Client: The target is a bacterial 8-oxo-dGTP diphosphatase: MSHSTSSLPNAGNCTARHLHVTCAIIERSGLVLAARRGPAMSMAGKWEFPGGKIEAGETATDCLRRELMEELTISARIGPALTPHTHHYSGILTVTLHPFLCTIEAGEPLAHEHDHLLWLPPAELAALDWAAADLPVLAEYLARR

The starting antibody Fv, numbered sequentially along each chain, is: VH: EVQLEQSGAELMKPGASVKISCKATGYIYDVSGFEWIKQRPGHSLEWIGEINPQFDEIYYNEKVKGKVTFTADASSNTAYMQLSSLTSEDSAVYYCARLTEDHQYWGQGTTLTVSS VL: DIELTQSPATLSVTPGDSVSLSCRASQSIKIRLHWYQQKSHESPRLLIKYAFERLSGIPSRFSGSGSGTDFTLSINSVETEDFGVYFCQQTKDVPFTFGGGTKLDIK

A model of the two together, with the target as the first chain:
Amino acid sequence: MSHSTSSLPNAGNCTARHLHVTCAIIERSGLVLAARRGPAMSMAGKWEFPGGKIEAGETATDCLRRELMEELTISARIGPALTPHTHHYSGILTVTLHPFLCTIEAGEPLAHEHDHLLWLPPAELAALDWAAADLPVLAEYLARR
Amino acid sequence: EVQLEQSGAELMKPGASVKISCKATGYIYDVSGFEWIKQRPGHSLEWIGEINPQFDEIYYNEKVKGKVTFTADASSNTAYMQLSSLTSEDSAVYYCARLTEDHQYWGQGTTLTVSS
Amino acid sequence: DIELTQSPATLSVTPGDSVSLSCRASQSIKIRLHWYQQKSHESPRLLIKYAFERLSGIPSRFSGSGSGTDFTLSINSVETEDFGVYFCQQTKDVPFTFGGGTKLDIK
């Protein structure tokens, strides 16, 4: 999936695993940042809003700020949340994306694991080959403009 | 204002079980799960694990599997840590903590003494 | 488990001195290193999260730096209220281990 699945539990009788993942809609000068997942990531080649799994000990916004620093080498201001969106990938895996509007406070995005970054006008975002879980987030973002 | 209130000190015999509570009061919009931390006298801090009732997630330090069980009551915003088969090595102060973006909140600590 | 080695174990200083406390991880933890202060008979207090992010209300004389395996907590012009024990913690991998601590004592 566009966000990590590497931490799936090994509980033998679990019927479902529910991951909570943040993602960032980063706006700059009327453009939005989209990131393409690199060859070492699951769902390689799909486009996503950058972010990652909320880990133990983290708030959602701390997680997102950390992920943006680690993945893109930027310091971000985390703004308003959009609606969390849940995507069902399989009989045992569900992902809820927690999206946030963000702006860059410092740094220029430099991908460490993503293999391509694009700044696009909102009207052009839908043409990218998005990860399935990100599509409802994109739709909400475009509808709110 | 956010506060974490833990249950009081416990004096227990070896082999017994004890349940320590941590009640969160006050409104928190974006918050971590309940972290549990152990500190023996004169020792460093030791992470025991986390329970996040919002996400239905539990994480344990592997060293405490089988000894520690976390539960939570979302309606009362209270987390619980049960320790079983107590030994003198379990004598410590146990803290709960929660992180928000701007602050970390700690309970006052619960002193557990296990003696024969 | 990721080990954190703090040095020095004890640091004796006069108020007004500037100090640096070291924390070294046994493997890369990226920026997932946090600094705590604990005074006698008190709960720990988080000062710095994610290597360099100072929490609200923490004096600007405290700063953190580093990434990967080597991290530093700096205190510029130590005040009498700063004496106590300082712990680092990593949150890269479970279990989220702490260092052994650095005791900051008055000279």
């Amino acid at each position: 999936m566009s966000h990590s699945t590497s931490s799936l539990p090994n509980a033998g009788n679990c019927t479902a695993r529910h991951l909570h993942v943040t993602c960032a809609i980063i706006e700059r000068s009327g453009l939005v940042l989209a990131a393409r997942r690199g060859p070492a990531m699951s769902m390689a080649g799909k486009w996503e809003f950058p972010g990652g799994k909320i880990e133990a000990g983290e708030t959602a916004t701390d997680c997102l700020r950390r992920e943006l620093m680690e993945e893109l080498t930027i310091s971000a201001r985390i703004g308003p949340a959009l609606t969390p969106h849940t995507h069902h990938y399989s009989g045992i895996l569900t992902v809820t994306l927690h999206p946030f509007l963000c702006t860059i406070e410092a740094g220029e995005p430099l991908a460490h694991e993503h293999d391509h970054l694009l700044w696009l006008p909102p009207a052009e975002l839908a043409a990218l080959d998005w990860a399935a879980a990100d599509l409802p987030v994109l739709a909400e973002y475009l509808a709110r403009r | 204002e956010v506060q974490l209130e833990q249950s009081g000190a416990e004096l227990m015999k070896p082999g017994a079980s004890v349940k320590i509570s941590c009640k969160a009061t006050g409104y928190i919009y974006d918050v971590s799960g309940f972290e549990w931390i152990k500190q023996r006298p004169g020792h460093s801090l030791e992470w025991i694990g986390e329970i996040n009732p919002q996400f239905d997630e539990i994480y344990y330090n592997e060293k405490v599997k089988g000894k520690v069980t976390f539960t939570a009551d979302a309606s009362s915003n209270t987390a619980y840590m049960q320790l079983s088969s107590l030994t003198s090595e379990d004598s410590a102060v146990y803290y709960c903590a929660r992180l928000t973006e701007d602050h970390q909140y700690w309970g006052q600590g619960t002193t557990l003494t296990v003696s024969s | 488990d990721i080990e954190l080695t703090q040095s020095p174990a004890t640091l004796s200083v006069t108020p007004g001195d500037s100090v640096s406390l070291s924390c070294r991880a046994s493997q890369s933890i990226k920026i997932r290193l946090h600094w705590y202060q604990q005074k006698s008979h008190e709960s720990p207090r988080l000062l710095i999260k994610y290597a360099f992010e100072r929490l609200s209300g923490i004096p600007s004389r405290f700063s953190g730096s580093g990434s990967g395996t080597d991290f530093t907590l700096s205190i510029n012009s130590v005040e009498t209220e700063d004496f106590g024990v300082y712990f680092c913690q990593q949150t890269k991998d479970v279990p989220f281990t702490f260092g052994g601590g650095t005791k900051l004592d008055i000279k």

Consultant: Every structure and outcome here is a computed prediction, with no binding measurement behind it.

Client: What happens with heavy E50Q + heavy F55I + light E53W?

Consultant: That variant comes out far behind in the prediction, with no reliable binding pose. In the starting design, heavy E50 hydrogen-bonds to the backbone of target G57, heavy F55 rests against target H20 and I54, and light E53 forms a salt bridge with target R65. The substitutions remove two charges and replace the flat ring at heavy 55, so the blame cannot be assigned to any one. The starting design remains our template.

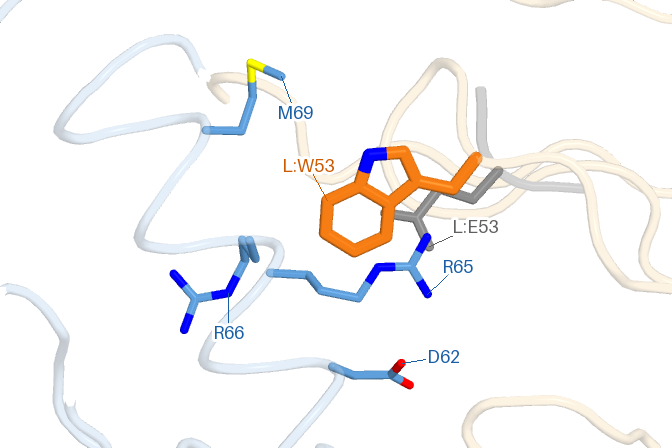
Light E53W near target D62, R65, R66 and M69, with the old side chain gray, the new one orange and target residues blue. Each close-up shows one of several predicted models, with close polar atoms joined by dashes; the text goes by what most predictions agree on, which may be fewer bonds.

Client: What about light Y50E, in CDR-L2?

Consultant: It is a large predicted loss. The tyrosine hydrogen-bonds to target E58 and lies against E58, D62 and R66, whereas the glutamate variant has no dependable pose. Losing the ring while bringing a negative charge toward two target acids is the likely trouble.

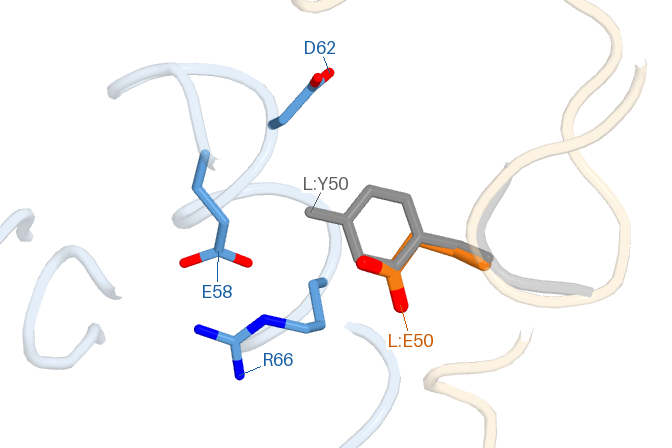
Light Y50E laid onto the template's pose, beside target E58, D62 and R66.

Client: And heavy E50P + light I31F + light Y50F?

Consultant: The calculation strongly disfavors it and cannot place it with confidence. Proline cannot reproduce the glutamate's hydrogen bond to target G57. Phenylalanine adds bulk where light I31 fits against the target helix at R66, M69 and E70, and at light 50 it lacks a hydroxyl to offer target E58. Any of these could contribute.

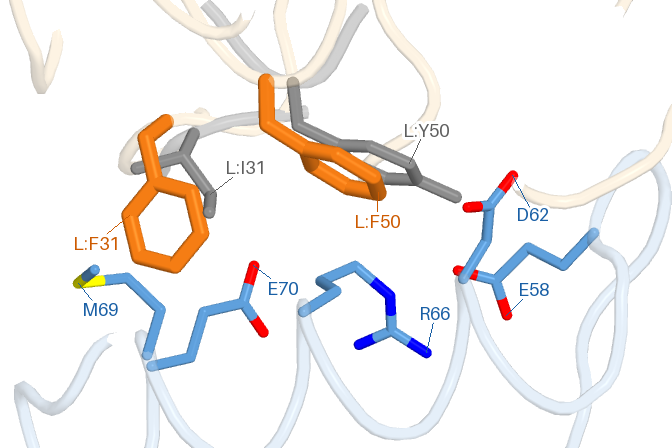
Light Y50F and light I31F laid onto the template's pose, with target E58, D62, R66, M69 and E70.

Client: How does light R32D, in CDR-L1, fare?

Consultant: It is predicted to be strongly deleterious, again without a trustworthy pose. Light R32 forms salt bridges with target E55 and E70 while lying against the like-charged target R66. Aspartate might suit R66, but it would face both acids, which apparently matter more.

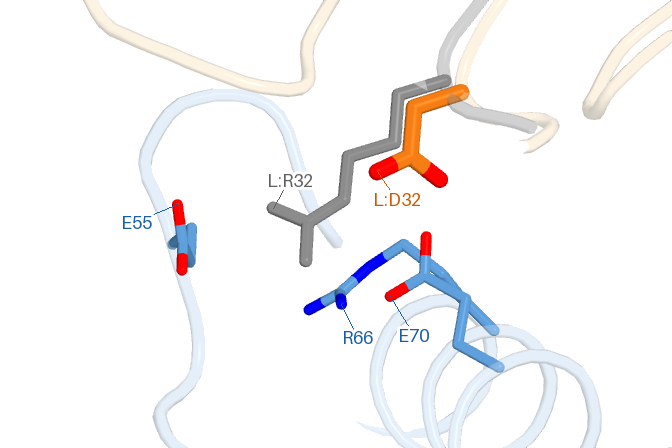
Light R32D laid onto the template's pose, among target E55, R66 and E70.

Client: What does heavy T100S do in CDR-H3?

Consultant: It comes out ahead in the prediction and becomes the template. Serine keeps the hydroxyl and drops a methyl group, and both residues only graze target T59 and D62. Elsewhere, heavy F55 gains contact with target H98, but the local contacts do not explain the improvement.

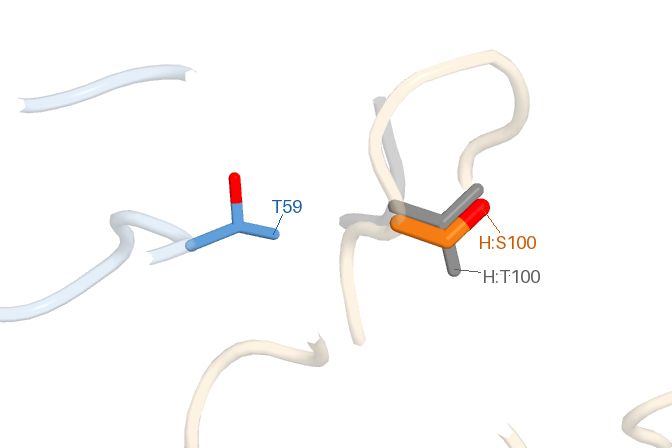
Heavy T100S beside target T59.

Client: How about heavy E57R + light T91K + light F96L?

Consultant: This is a predicted gain, and all three substitutions enter the template. In CDR-H2, heavy E57 merely brushes target H18 and H20, while arginine hydrogen-bonds to the backbone of target I54 and E55. Its long, donor-rich side chain suits a loop's exposed carbonyls. In CDR-L3, light 91 goes from no stable contact to skimming target A56 and G57, and leucine at light 96 preserves the contact with A56. Meanwhile heavy E35 loses its hydrogen bond to target G57, and heavy F55 lets go of target H98. The arginine is a plausible contributor, though this variant does not isolate it.

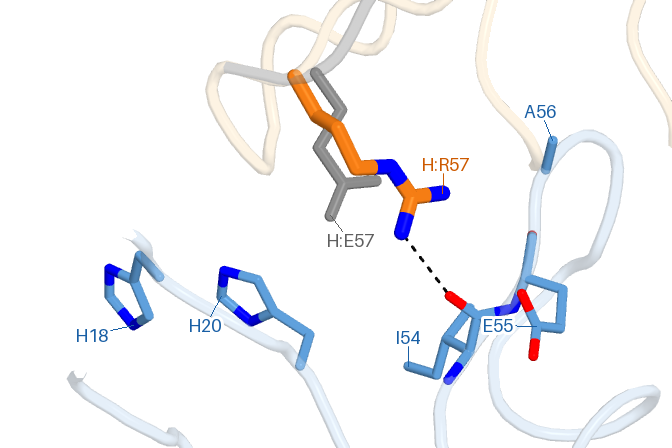
Heavy E57R with target H18, H20, I54, E55 and A56.

Client: What is the outcome for light Y50N?

Consultant: It is disfavored by the calculation. Asparagine makes no lasting target contact, giving up the tyrosine's hydrogen bond and packing, although heavy D30 gains a hydrogen bond to target T59. Since a neutral replacement also loses, the tyrosine's reach and ring seem valuable in themselves. Charge repulsion may explain why glutamate costs more.

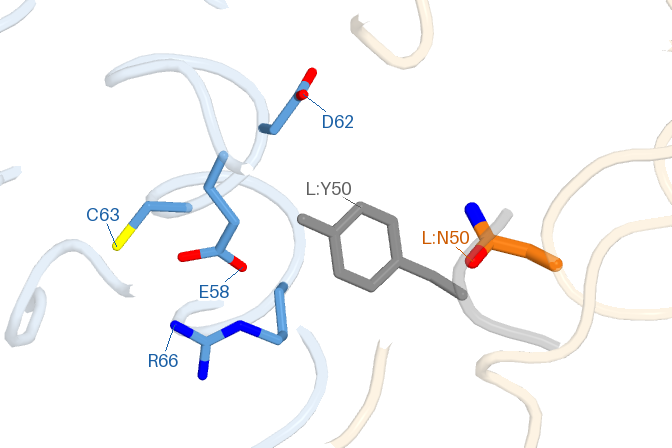
Light Y50N with target E58, D62, C63 and R66.

Client: And heavy S100D?

Consultant: It is predicted to be neutral, so serine stays. Both residues sit at the fringe of target T59 and D62, perhaps too loosely for the added charge to count.

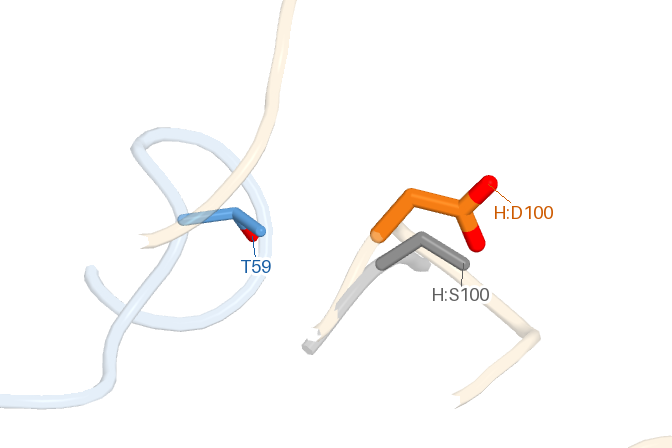
Heavy S100D beside target T59.

Client: What of heavy S32V + heavy Y59R + heavy S100N?

Consultant: The combination falls far behind in the prediction. Heavy S32, in CDR-H1, nestles against target G57 and E58, but the branched valine only grazes T59. Heavy Y59, in CDR-H2, covers target A56, which arginine scarcely reaches. Heavy 100 stays marginal as asparagine. Lost packing around the target loop is a reasonable explanation, with each substitution's share unknown.

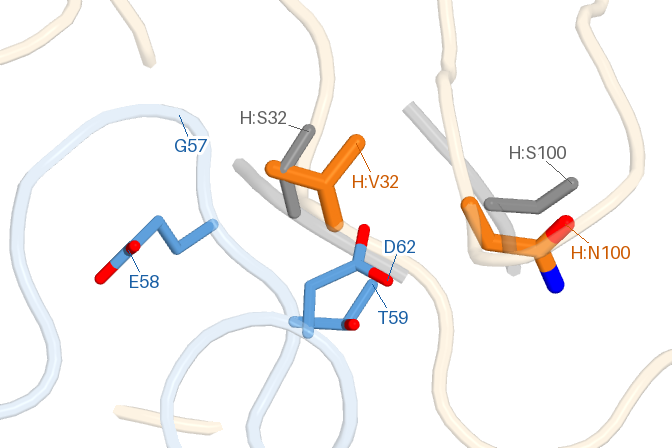
Heavy S32V and heavy S100N with target G57, E58, T59 and D62.

Client: How does heavy S32G compare?

Consultant: It comes out about level in the prediction, and the template is unchanged. Glycine trades the serine's packing for faint contact with target E58 and T59, and heavy D30 loses its hydrogen bonds to the backbone of target A60 and T61. The contacts do not show why this costs so little.

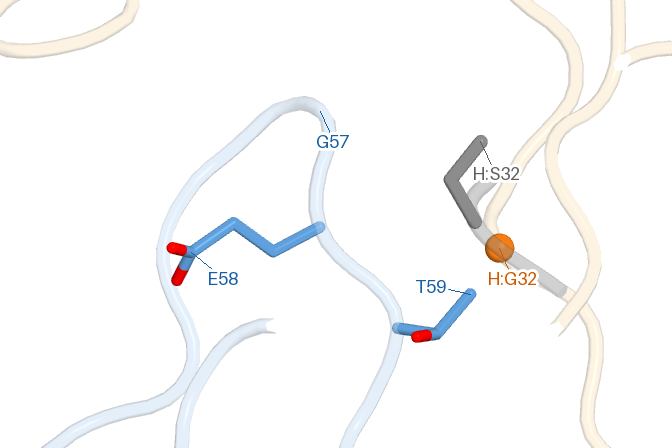
Heavy S32G with target G57, E58 and T59.

Client: What about heavy V31P, next door?

Consultant: It is predicted to be beneficial and joins the template. Like valine, proline hardly touches target T59. Its neighbors change, however: heavy D30 gains a hydrogen bond to T59, and heavy S32 eases off target G57. Proline restricts the backbone and may hold CDR-H1 in a shape that positions heavy D30 well.

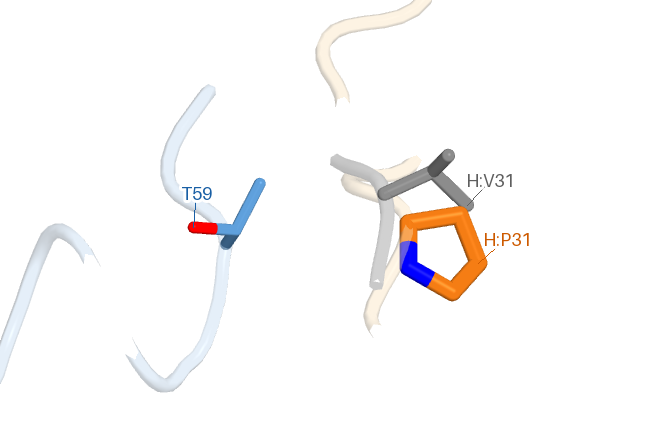
Heavy V31P beside target T59.

Client: And heavy F55L + heavy R57E + heavy S100T?

Consultant: That is a predicted loss. Leucine still contacts target H20 and I54, and its backbone adds a hydrogen bond to H20. Glutamate at heavy 57 gives up the bonds to the target I54 and E55 backbone, only brushing H18 and H20, while heavy 100 remains peripheral. Undoing two adopted substitutions could account for the result, so leucine cannot be judged separately.

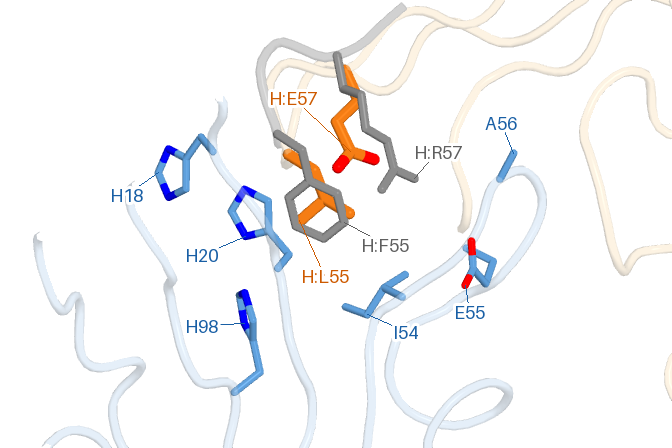
Heavy F55L and heavy R57E with target H18, H20, I54, E55, A56 and H98.

Client: What happens with heavy E101R, in CDR-H3?

Consultant: The calculation has no clear preference, so glutamate stays. It skims target T59, T61 and D62, whereas arginine lies near the like-charged target R65. Tolerating a charge reversal suggests that this position contributes little.

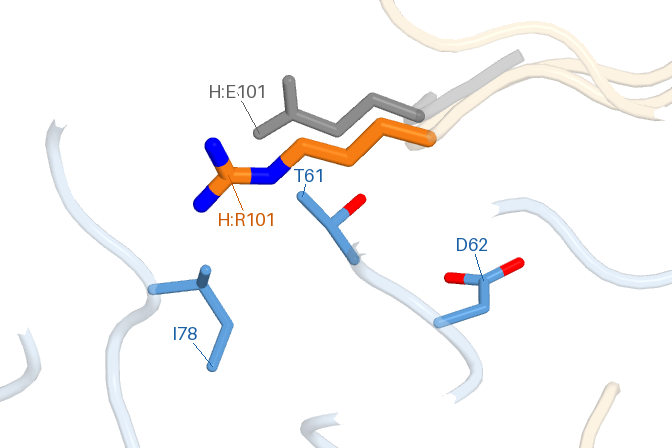
Heavy E101R with target T61, D62 and I78.

Client: And heavy S32G, now with heavy P31 beside it?

Consultant: Again it is predicted to be neutral, and it is not kept. Serine now only brushes target G57, E58 and T59, and glycine still brushes the latter two, so there seems little to lose.

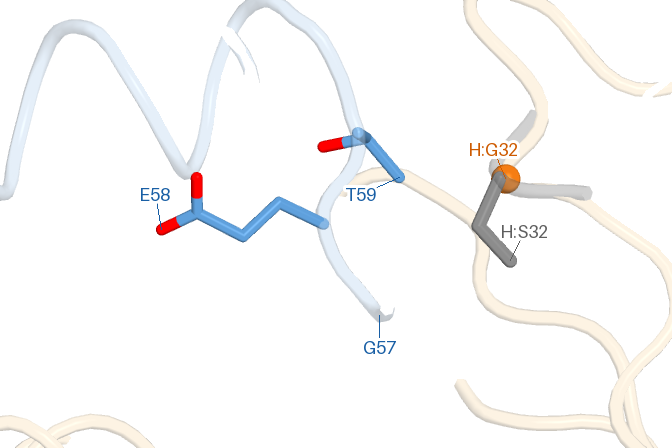
Heavy S32G near target G57, E58 and T59.

Client: Which design is best overall?

Consultant: The one carrying heavy V31P + heavy E57R + heavy T100S + light T91K + light F96L. It comes out far ahead of the start in the prediction, with a confidently modelled interface. Its sequence is: VH: EVQLEQSGAELMKPGASVKISCKATGYIYDPSGFEWIKQRPGHSLEWIGEINPQFDRIYYNEKVKGKVTFTADASSNTAYMQLSSLTSEDSAVYYCARLSEDHQYWGQGTTLTVSS VL: DIELTQSPATLSVTPGDSVSLSCRASQSIKIRLHWYQQKSHESPRLLIKYAFERLSGIPSRFSGSGSGTDFTLSINSVETEDFGVYFCQQKKDVPLTFGGGTKLDIK

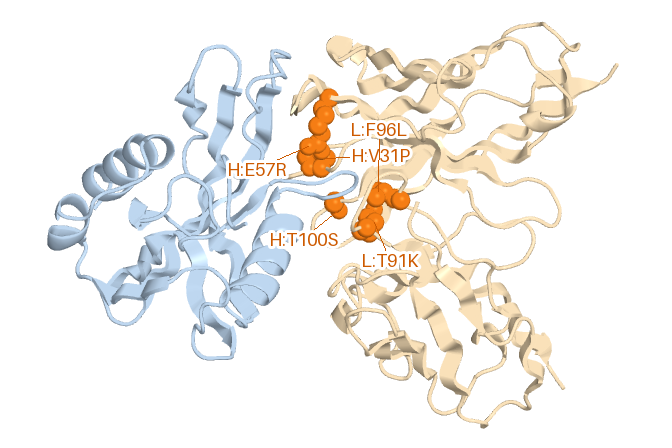
The whole final complex, with the target pale blue, the binder pale orange and side chains that differ from the start as orange spheres.

Client: What does this target want from a binder?

Consultant: Along the target loop from I54 to T59, the predictions favor polar side chains that bond to its backbone: heavy R57 at I54 and E55, and heavy E50 and, in the final model, light K91 at G57. Aromatic or aliphatic groups supply the packing, with heavy F55 on target H20 and I54, and heavy Y59 and light L96 around target A56. Heavy D30 hydrogen-bonds to target T59, A60 and T61, where the helix begins. Nearby, the calculation prefers proline at heavy 31, accepts serine or glycine at heavy 32, and favors serine over threonine at heavy 100.

Along the target helix, the favored design keeps tyrosine at light 50, hydrophobic light I31, and complementary charges: light R32, K49 and E53 facing target E70, D62 and R65, respectively. The predictions argue most directly against an acid at light 32 or 50 and a short polar replacement for light Y50. Disturbing heavy E50 or heavy Y59, or enlarging heavy 32, also looks risky, though that evidence comes only from combined substitutions.